# An antibody Fv against a Desulfitobacterium transcriptional regulator

An arginine on one of the target's helices lay against a tyrosine and a pair of aspartates from the starting antibody. The target was an ATP-dependent transcriptional regulator from Desulfitobacterium, possibly just one domain of it.

Target sequence: MNFPADQNRGIQSLTYREKEVLRLRVKGYSSKKIAAVLTIEITTVRTHLKHIHSKLGVSSQTKLIQFVHKMHI

Starting Fv: VH: EVQLLESGPGLVKPSQTLSLTCTVSGGSVSDEDYIWSWIRQHPGKGLEWIGYIYDDGDTKYNPSLKSRVAMSVDTSKNQFSLTLSSVTAADTAVYYCARSNIYTRASIIWGQGTLVTVSS VL: DIQMTQSPSSLSASVGDRVTIACRASQSINNKLNWYQQKPGKAPKLLIYAASNLPSGVPSRFSGSGSGTDFTLTISSVRPEDFATYFCQQRKAMPKTFGQGTKVDIK

Predicted structure:
Amino acid sequence: MNFPADQNRGIQSLTYREKEVLRLRVKGYSSKKIAAVLTIEITTVRTHLKHIHSKLGVSSQTKLIQFVHKMHI
Amino acid sequence: EVQLLESGPGLVKPSQTLSLTCTVSGGSVSDEDYIWSWIRQHPGKGLEWIGYIYDDGDTKYNPSLKSRVAMSVDTSKNQFSLTLSSVTAADTAVYYCARSNIYTRASIIWGQGTLVTVSS
Amino acid sequence: DIQMTQSPSSLSASVGDRVTIACRASQSINNKLNWYQQKPGKAPKLLIYAASNLPSGVPSRFSGSGSGTDFTLTISSVRPEDFATYFCQQRKAMPKTFGQGTKVDIK
């Protein structure tokens, strides 16, 4: 299984908090539910999601979930 | 495939409240990937951003209009709406609704626009 | 508010001409500038985002350049369908503000 090197570096560039947000998002959690679970503001969740999408090069929740499934994470 | 259509009265009297609705087809106002905006175009003044609303009802408004503007989302009708109170002739414009992707700026969809005239 | 000033306010061009339109911001907006094309009776259409990037489906004769305060939209060889009004918009700060527009007419 060959993954592009840029996508691997994207995942490695996520902060601890971004990984927490990503994990909950992949489970199908809304931004509001992520904020509640992590006890942070919804605006902070949205900022994390913007960074995740930028670092991973994906533009939608559907593509984000597909990306994570491809990476067997 | 996603289409946005503005509806509402074309003529509003001064001091009244302007109300507009944007009906979304081919997509959903509940989609967290997007924000839903109102923009207006004045004769001779050009384009002015009014505000946007998230799927959960959270808003950002232009400070010049904040005291008079309200926006809402109706997920059961797949619509989002604008009200602007205490209108004057300066509020005469073509009003557009629009959808933007939160994560990239390569994607924006505009409605066709609806003219609202404020006149006695 | 960040003021956006376009120049010229209008211009006339012949098919095949190179057209340039300038947009200046009252303070730095980095590369957070969009260009829109608007034909009479129609909504604006996104033409350029992040100062220089073309969305899918926009012809390659359109290009954008600049960063900071000074930006340019270029049409390398004007076609009949390009006669329209063009607007810049900054996305750096709220409220998101637009230039006054540049009307490109047939000569």

HC and LC mark the antibody's heavy and light chains, each numbered sequentially. All structures and binding outcomes here were computed, and none was measured.

## The acidic residues and the CDR-H3 tip

The first variant combined HC E32D, D58Q and N101T. In CDR-H1, E32 had formed a salt bridge with target R25, touched S30 and hydrogen-bonded to S31. In CDR-H2, D58 had paired with target R46, the arginine described above, while N101 in CDR-H3 had bonded to the target's S59 backbone. Predicted affinity fell, and the complex could not be modelled reliably. The shorter aspartate may have lacked glutamate's reach, though no replacement could be blamed alone.

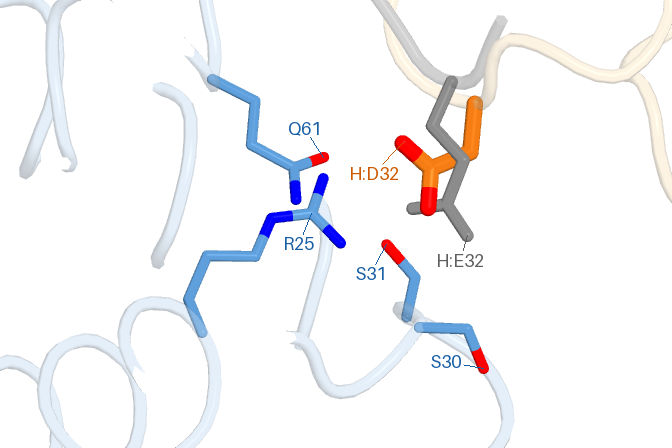
HC E32D overlaid on the earlier pose near target R25, S30 and S31, with the old side chain gray, the new one orange and target residues blue. Only one of the repeated predictions is pictured each time, with dashes for its possible hydrogen bonds; a bond that most other predictions lack is treated as absent in the text.

Next came HC Y54R, I102V and Y103R. Y54 had rested against target R46, I102 against K50, and Y103 against L49, K50 and H53. This variant was expected to be a weaker binder than the start, and its pose was uncertain. Adding arginines to a surface that faced positive residues plausibly caused repulsion.

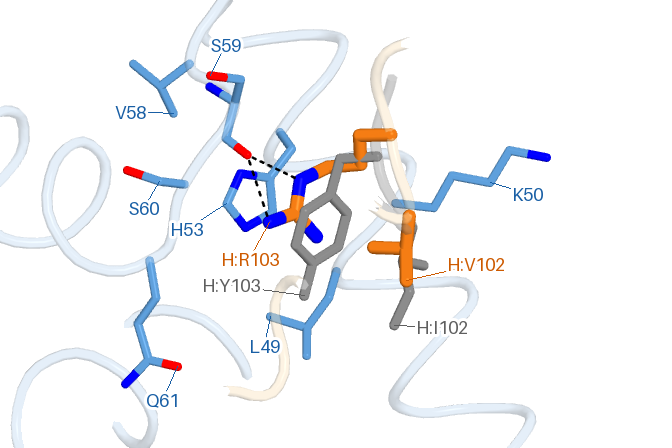
HC Y103R and I102V beside target L49, K50 and H53.

HC E32D, D58I and I102Y altered the partners of target R25, R46 and K50, respectively. Together they were predicted to diminish binding greatly, and no dependable pose emerged. Isoleucine could not supply a salt bridge, and tyrosine may have been too bulky at HC 102. The starting design remained the running best.

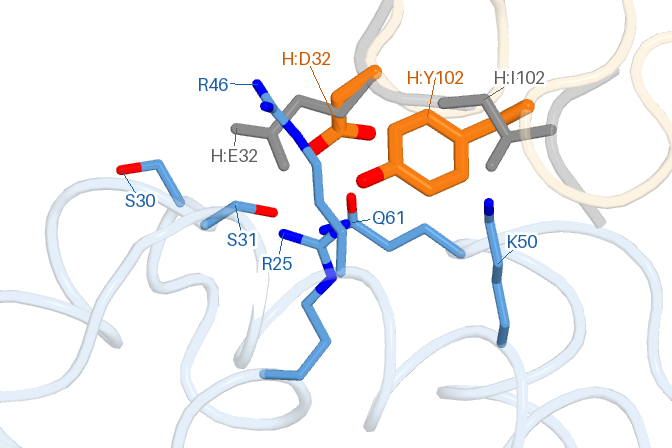
HC E32D and I102Y overlaid on the earlier pose near target R25, S31, R46 and K50.

## CDR-H3 and the edge of the interface

HC R105D and A106I in CDR-H3, with LC P55Q in CDR-L2, changed residues that had made no consistent target contact. Predicted affinity rose, and all three were carried forward. HC I106 now lay against target M1, which LC Q55 grazed, while HC I102 loosened against K50. The added nonpolar contact may have helped, as may the charge reversal near a basic site, although HC D105 had no steady partner.

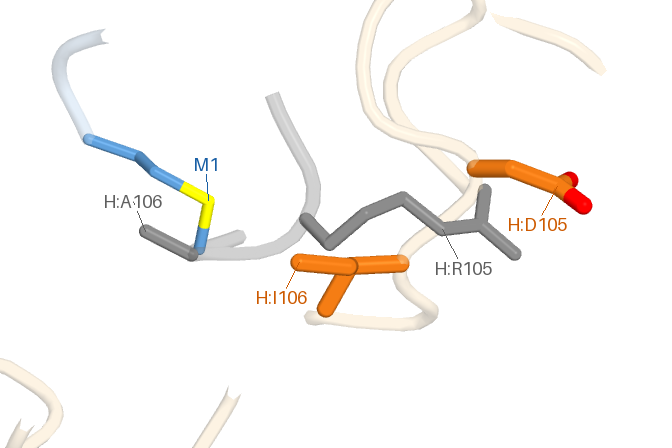
HC A106I and R105D with target M1, the old binder overlaid on the new pose.

In this running best, HC T104 touched target F3. The single replacement T104H was predicted to diminish binding and was dropped. The histidine settled against target S59, which HC Y103 no longer touched, so the larger ring may have disturbed its neighbor.

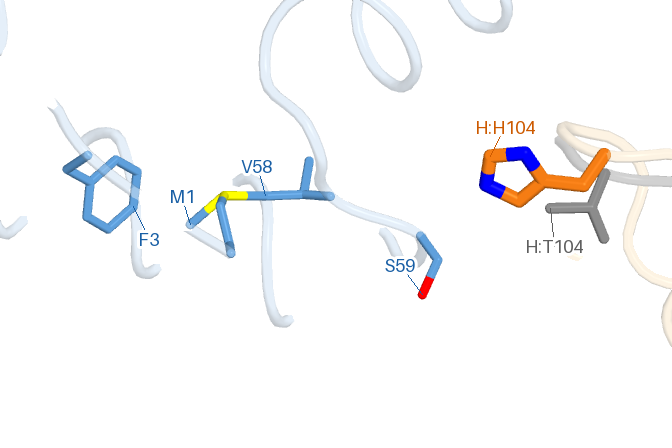
HC T104H among target M1, F3, V58 and S59.

HC Y54V, I102V and Y103L put smaller aliphatic side chains where Y54 had met target R46, I102 had brushed K50, and Y103 had covered F3, L49, H53 and S59. Predicted affinity fell sharply, with no trustworthy pose. The replacements probably offered too little surface in place of the aromatic rings.

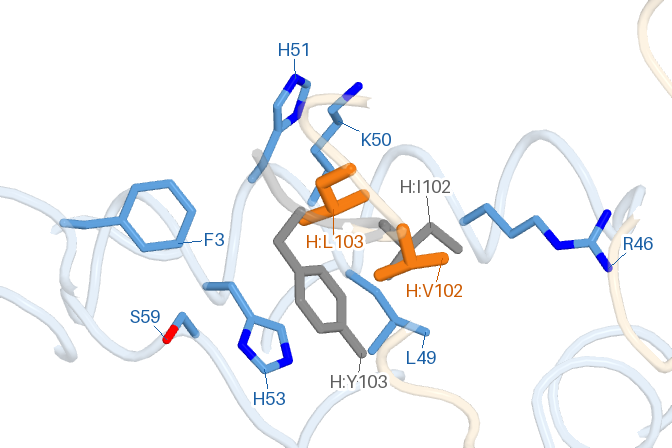
HC Y103L and I102V overlaid on the earlier pose near target F3, L49, K50 and H53.

## Partners of the basic side chains

HC E32G, Y54W and D56Y replaced the glutamate at target R25 and S31, the tyrosine against R46, and an aspartate salt-bridged to R46. A much weaker binder was expected, and its placement was unresolved. Removing acids that complemented the target's arginines was a likely cause, though the larger rings may also have crowded CDR-H2.

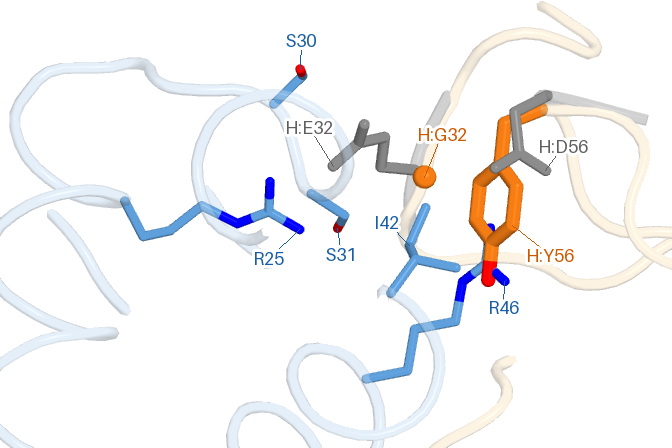
HC D56Y and E32G overlaid on the earlier pose near target R25, S31, I42 and R46.

HC I102Q changed only the isoleucine that brushed target K50. It was predicted to boost binding and joined the running best. The glutamine touched target R46 and K50 only lightly, but HC E32 gained packing against R25, and HC Y103 gained a hydrogen bond to it. A flexible polar side chain may have suited these charged surroundings and let the loop settle.

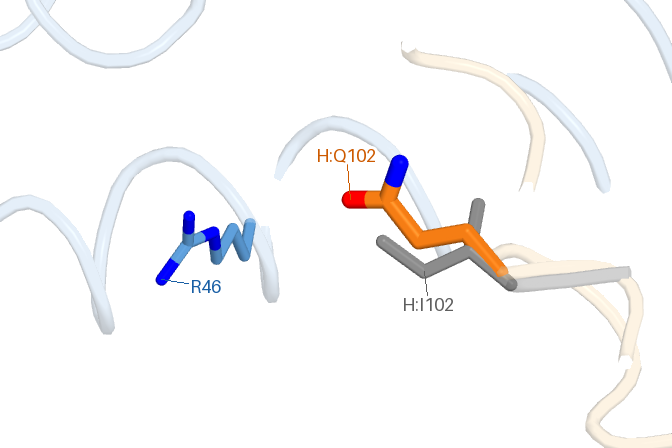
HC I102Q beside target R46.

The following variant carried HC D33N, HC Y54S and LC Y49F. D33 had touched target S60 and bonded to the Q61 backbone, and Y54 had lain against R46. LC Y49, a framework residue, had touched target M1 and P4 and bonded to the N2 backbone. Predicted affinity fell steeply, and the pose shifted. HC N33 still bonded to target Q61, but HC S54 scarcely reached R46 and LC F49 lost steady contact. HC D55 took up a salt bridge to R46 as D58 lost its own, and HC N101 released target S59. The new contacts apparently could not make up for those lost.

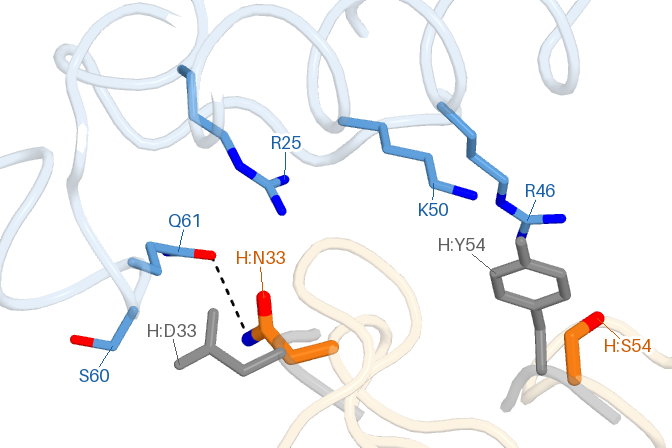
HC D33N and Y54S with target R25, R46, S60 and Q61.

HC D56S, Y103M and I108Y came next. D56 had paired with target R46, Y103 had bonded to R25 while touching L49, H53 and S59, and I108 had touched M1. The set was predicted to diminish binding markedly and gave no reliable pose. Serine lacked the charge, and methionine the ring and hydroxyl, so either loss could have contributed.

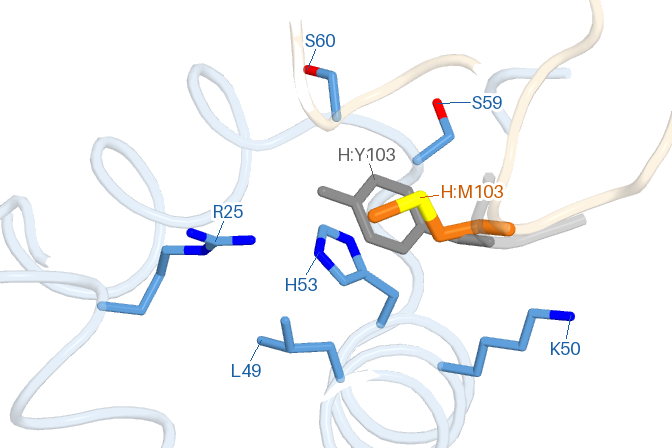
HC Y103M near target R25, L49, H53 and S59.

## CDR-H2 and the surrounding loops

HC D58Q was then tried alone, at a position salt-bridged to target R46. Predicted affinity held about level, and the running best stood. The glutamine lay against R46 and hydrogen-bonded to it, while HC I106 and LC Y49 lost contact with target M1. A neutral amide seemed sufficient here, perhaps because HC D56 still supplied a charge.

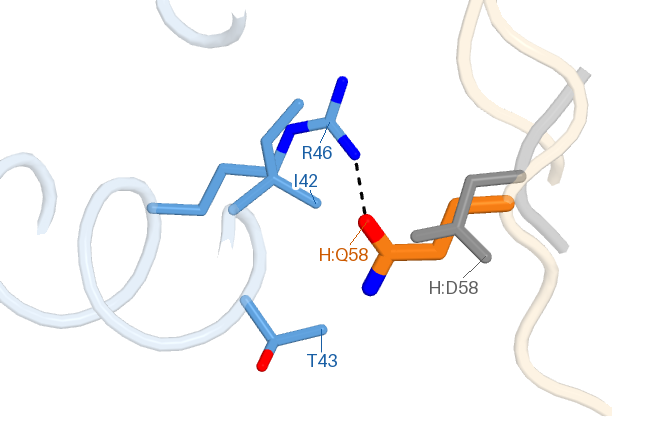
HC D58Q beside target I42, T43 and R46.

HC D58Q returned with HC T104H and LC N30S. D58 had paired with target R46, T104 had touched F3, and N30 in CDR-L1 had lacked a steady partner. This variant was expected to be a stronger binder and became the running best. HC Q58 bonded to target R46, HC H104 grazed S59, and LC S30 stayed out of contact. These contacts did not explain the gain. Neither HC replacement had helped alone, although T104H had been tested before I102Q was present, so context may have mattered.

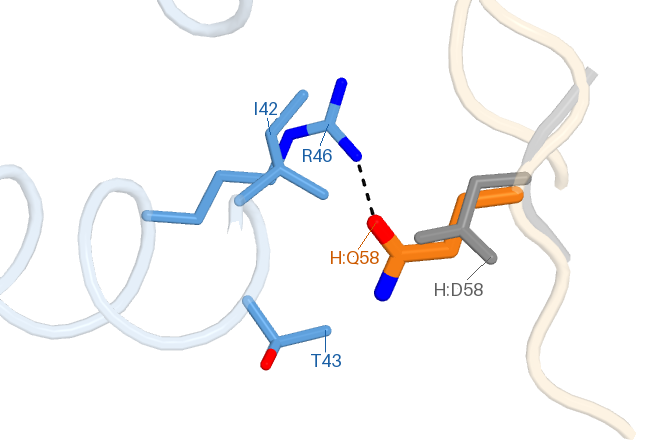
HC D58Q with target I42, T43 and R46.

HC I35Y, HC S100V and LC S52K all changed residues without lasting target contact. Predicted affinity rose again, and the set was kept. None of the new side chains engaged the target, but HC D105 formed a salt bridge with target K50. The replacements may have acted indirectly, by supporting a CDR-H3 shape that brought the aspartate within reach.

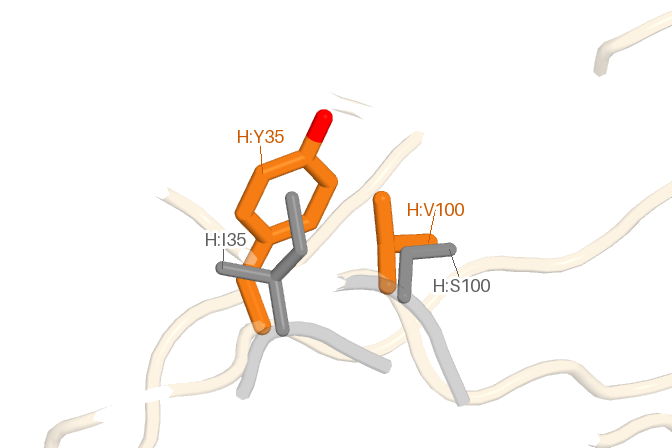
HC I35Y and S100V, with no target residue close enough to be drawn.

## Around target R46 and K50

HC D56W exchanged the aspartate paired with target R46 for a large aromatic side chain. It was predicted to diminish binding. The tryptophan lay against target I42 and R46, and HC Y54 gained a hydrogen bond to R46. However, the salt bridge disappeared, as did the bonds from HC Q58 to R46 and from the HC Q102 backbone to K50. Extra surface seemed a poor substitute for charge.

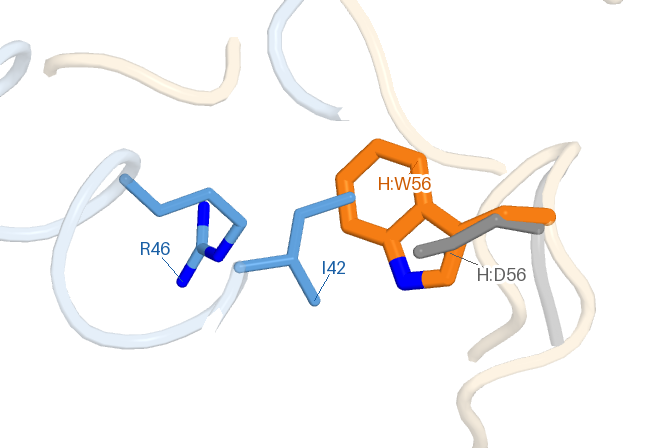
HC D56W beside target I42 and R46.

HC D33E, Y54L and D56Q altered the contact with target S60 and Q61, along with the ring and the acid at R46. Predicted affinity fell far below that of the running best, and the pose moved. HC E33 kept the bond to the target's Q61 backbone and HC L54 still touched R46, but HC Q56 found no partner and HC Q58 lost its bond. HC H104 gained a bond to target S59, apparently too little to offset the weakened hold on R46.

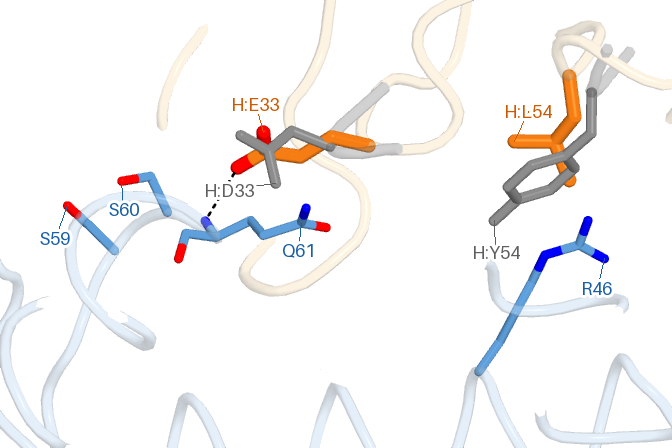
HC D33E and Y54L with target R46, S60 and Q61.

Another variant combined HC T59S, Q102H and S107V. Only Q102 had engaged the target, through a backbone hydrogen bond to K50. The result was expected to be a far weaker binder. HC H102 touched target R46 and K50 and bonded to the R46 backbone, while HC Y103 lost its bond to R25. The ring may have nudged the loop aside, though the other replacements could have contributed without touching the target.

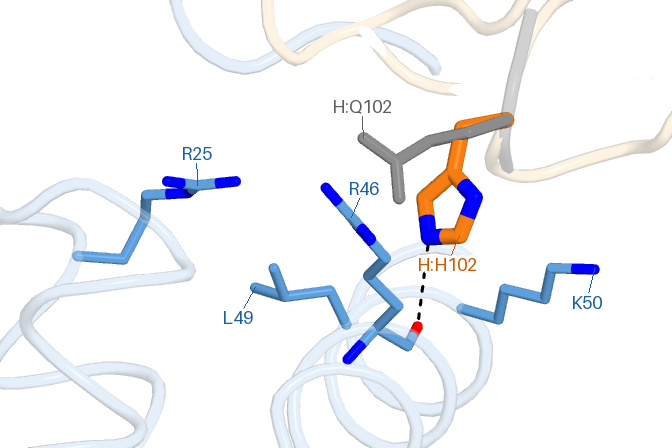
HC Q102H among target R25, R46, L49 and K50.

HC Y54I, D56L and Y103V put aliphatic side chains in place of the ring and acid at target R46, and of the tyrosine that had reached R25, L49, H53, S59 and S60. Predicted affinity fell heavily, and no pose could be assigned with confidence. Nonpolar bulk probably could not replace the charge, hydrogen bonding and flat rings.

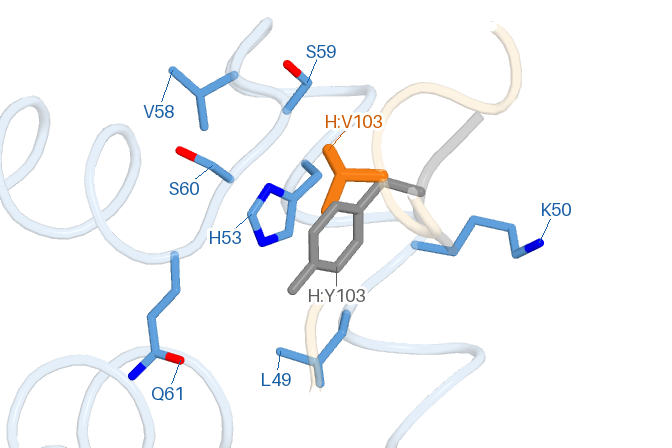
HC Y103V overlaid on the earlier pose near target L49, H53, S59 and S60.

## What the target wanted

The overall best design carried HC I35Y, D58Q, S100V, I102Q, T104H, R105D and A106I, with LC N30S, S52K and P55Q. It was expected to be a much stronger binder than the start, and its interface was modelled with confidence.

Final Fv: VH: EVQLLESGPGLVKPSQTLSLTCTVSGGSVSDEDYYWSWIRQHPGKGLEWIGYIYDDGQTKYNPSLKSRVAMSVDTSKNQFSLTLSSVTAADTAVYYCARVNQYHDISIIWGQGTLVTVSS VL: DIQMTQSPSSLSASVGDRVTIACRASQSISNKLNWYQQKPGKAPKLLIYAAKNLQSGVPSRFSGSGSGTDFTLTISSVRPEDFATYFCQQRKAMPKTFGQGTKVDIK

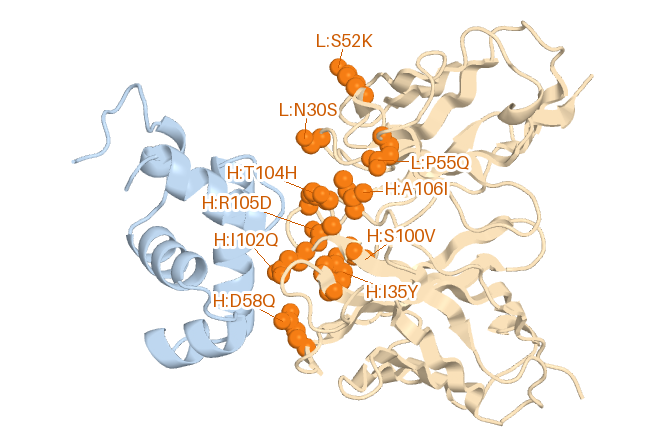
The final complex, with the target pale blue, the binder pale orange and side chains that differ from the start shown as orange spheres.

The predictions favored acidic partners for the target's basic residues: HC E32 for R25, HC D56 for R46 and HC D105 for K50. Only D56 was tested alone. Target R46 also took an aromatic ring from HC Y54 and either an acid or an amide from HC 58. HC Y103 spanned target L49, H53, S59 and S60 and bonded to R25, while HC D33 and N101 held the backbone at Q61 and S59. At HC 102, glutamine was preferred to isoleucine, and variants with valine or a ring there fared poorly.

The predictions argued against shortening HC E32, removing the charge at HC 56, or replacing HC Y54 and Y103, although the glutamate and tyrosines were changed only in combinations. They favored keeping these contacts and adjusting the residues around them, including those that never touched the target.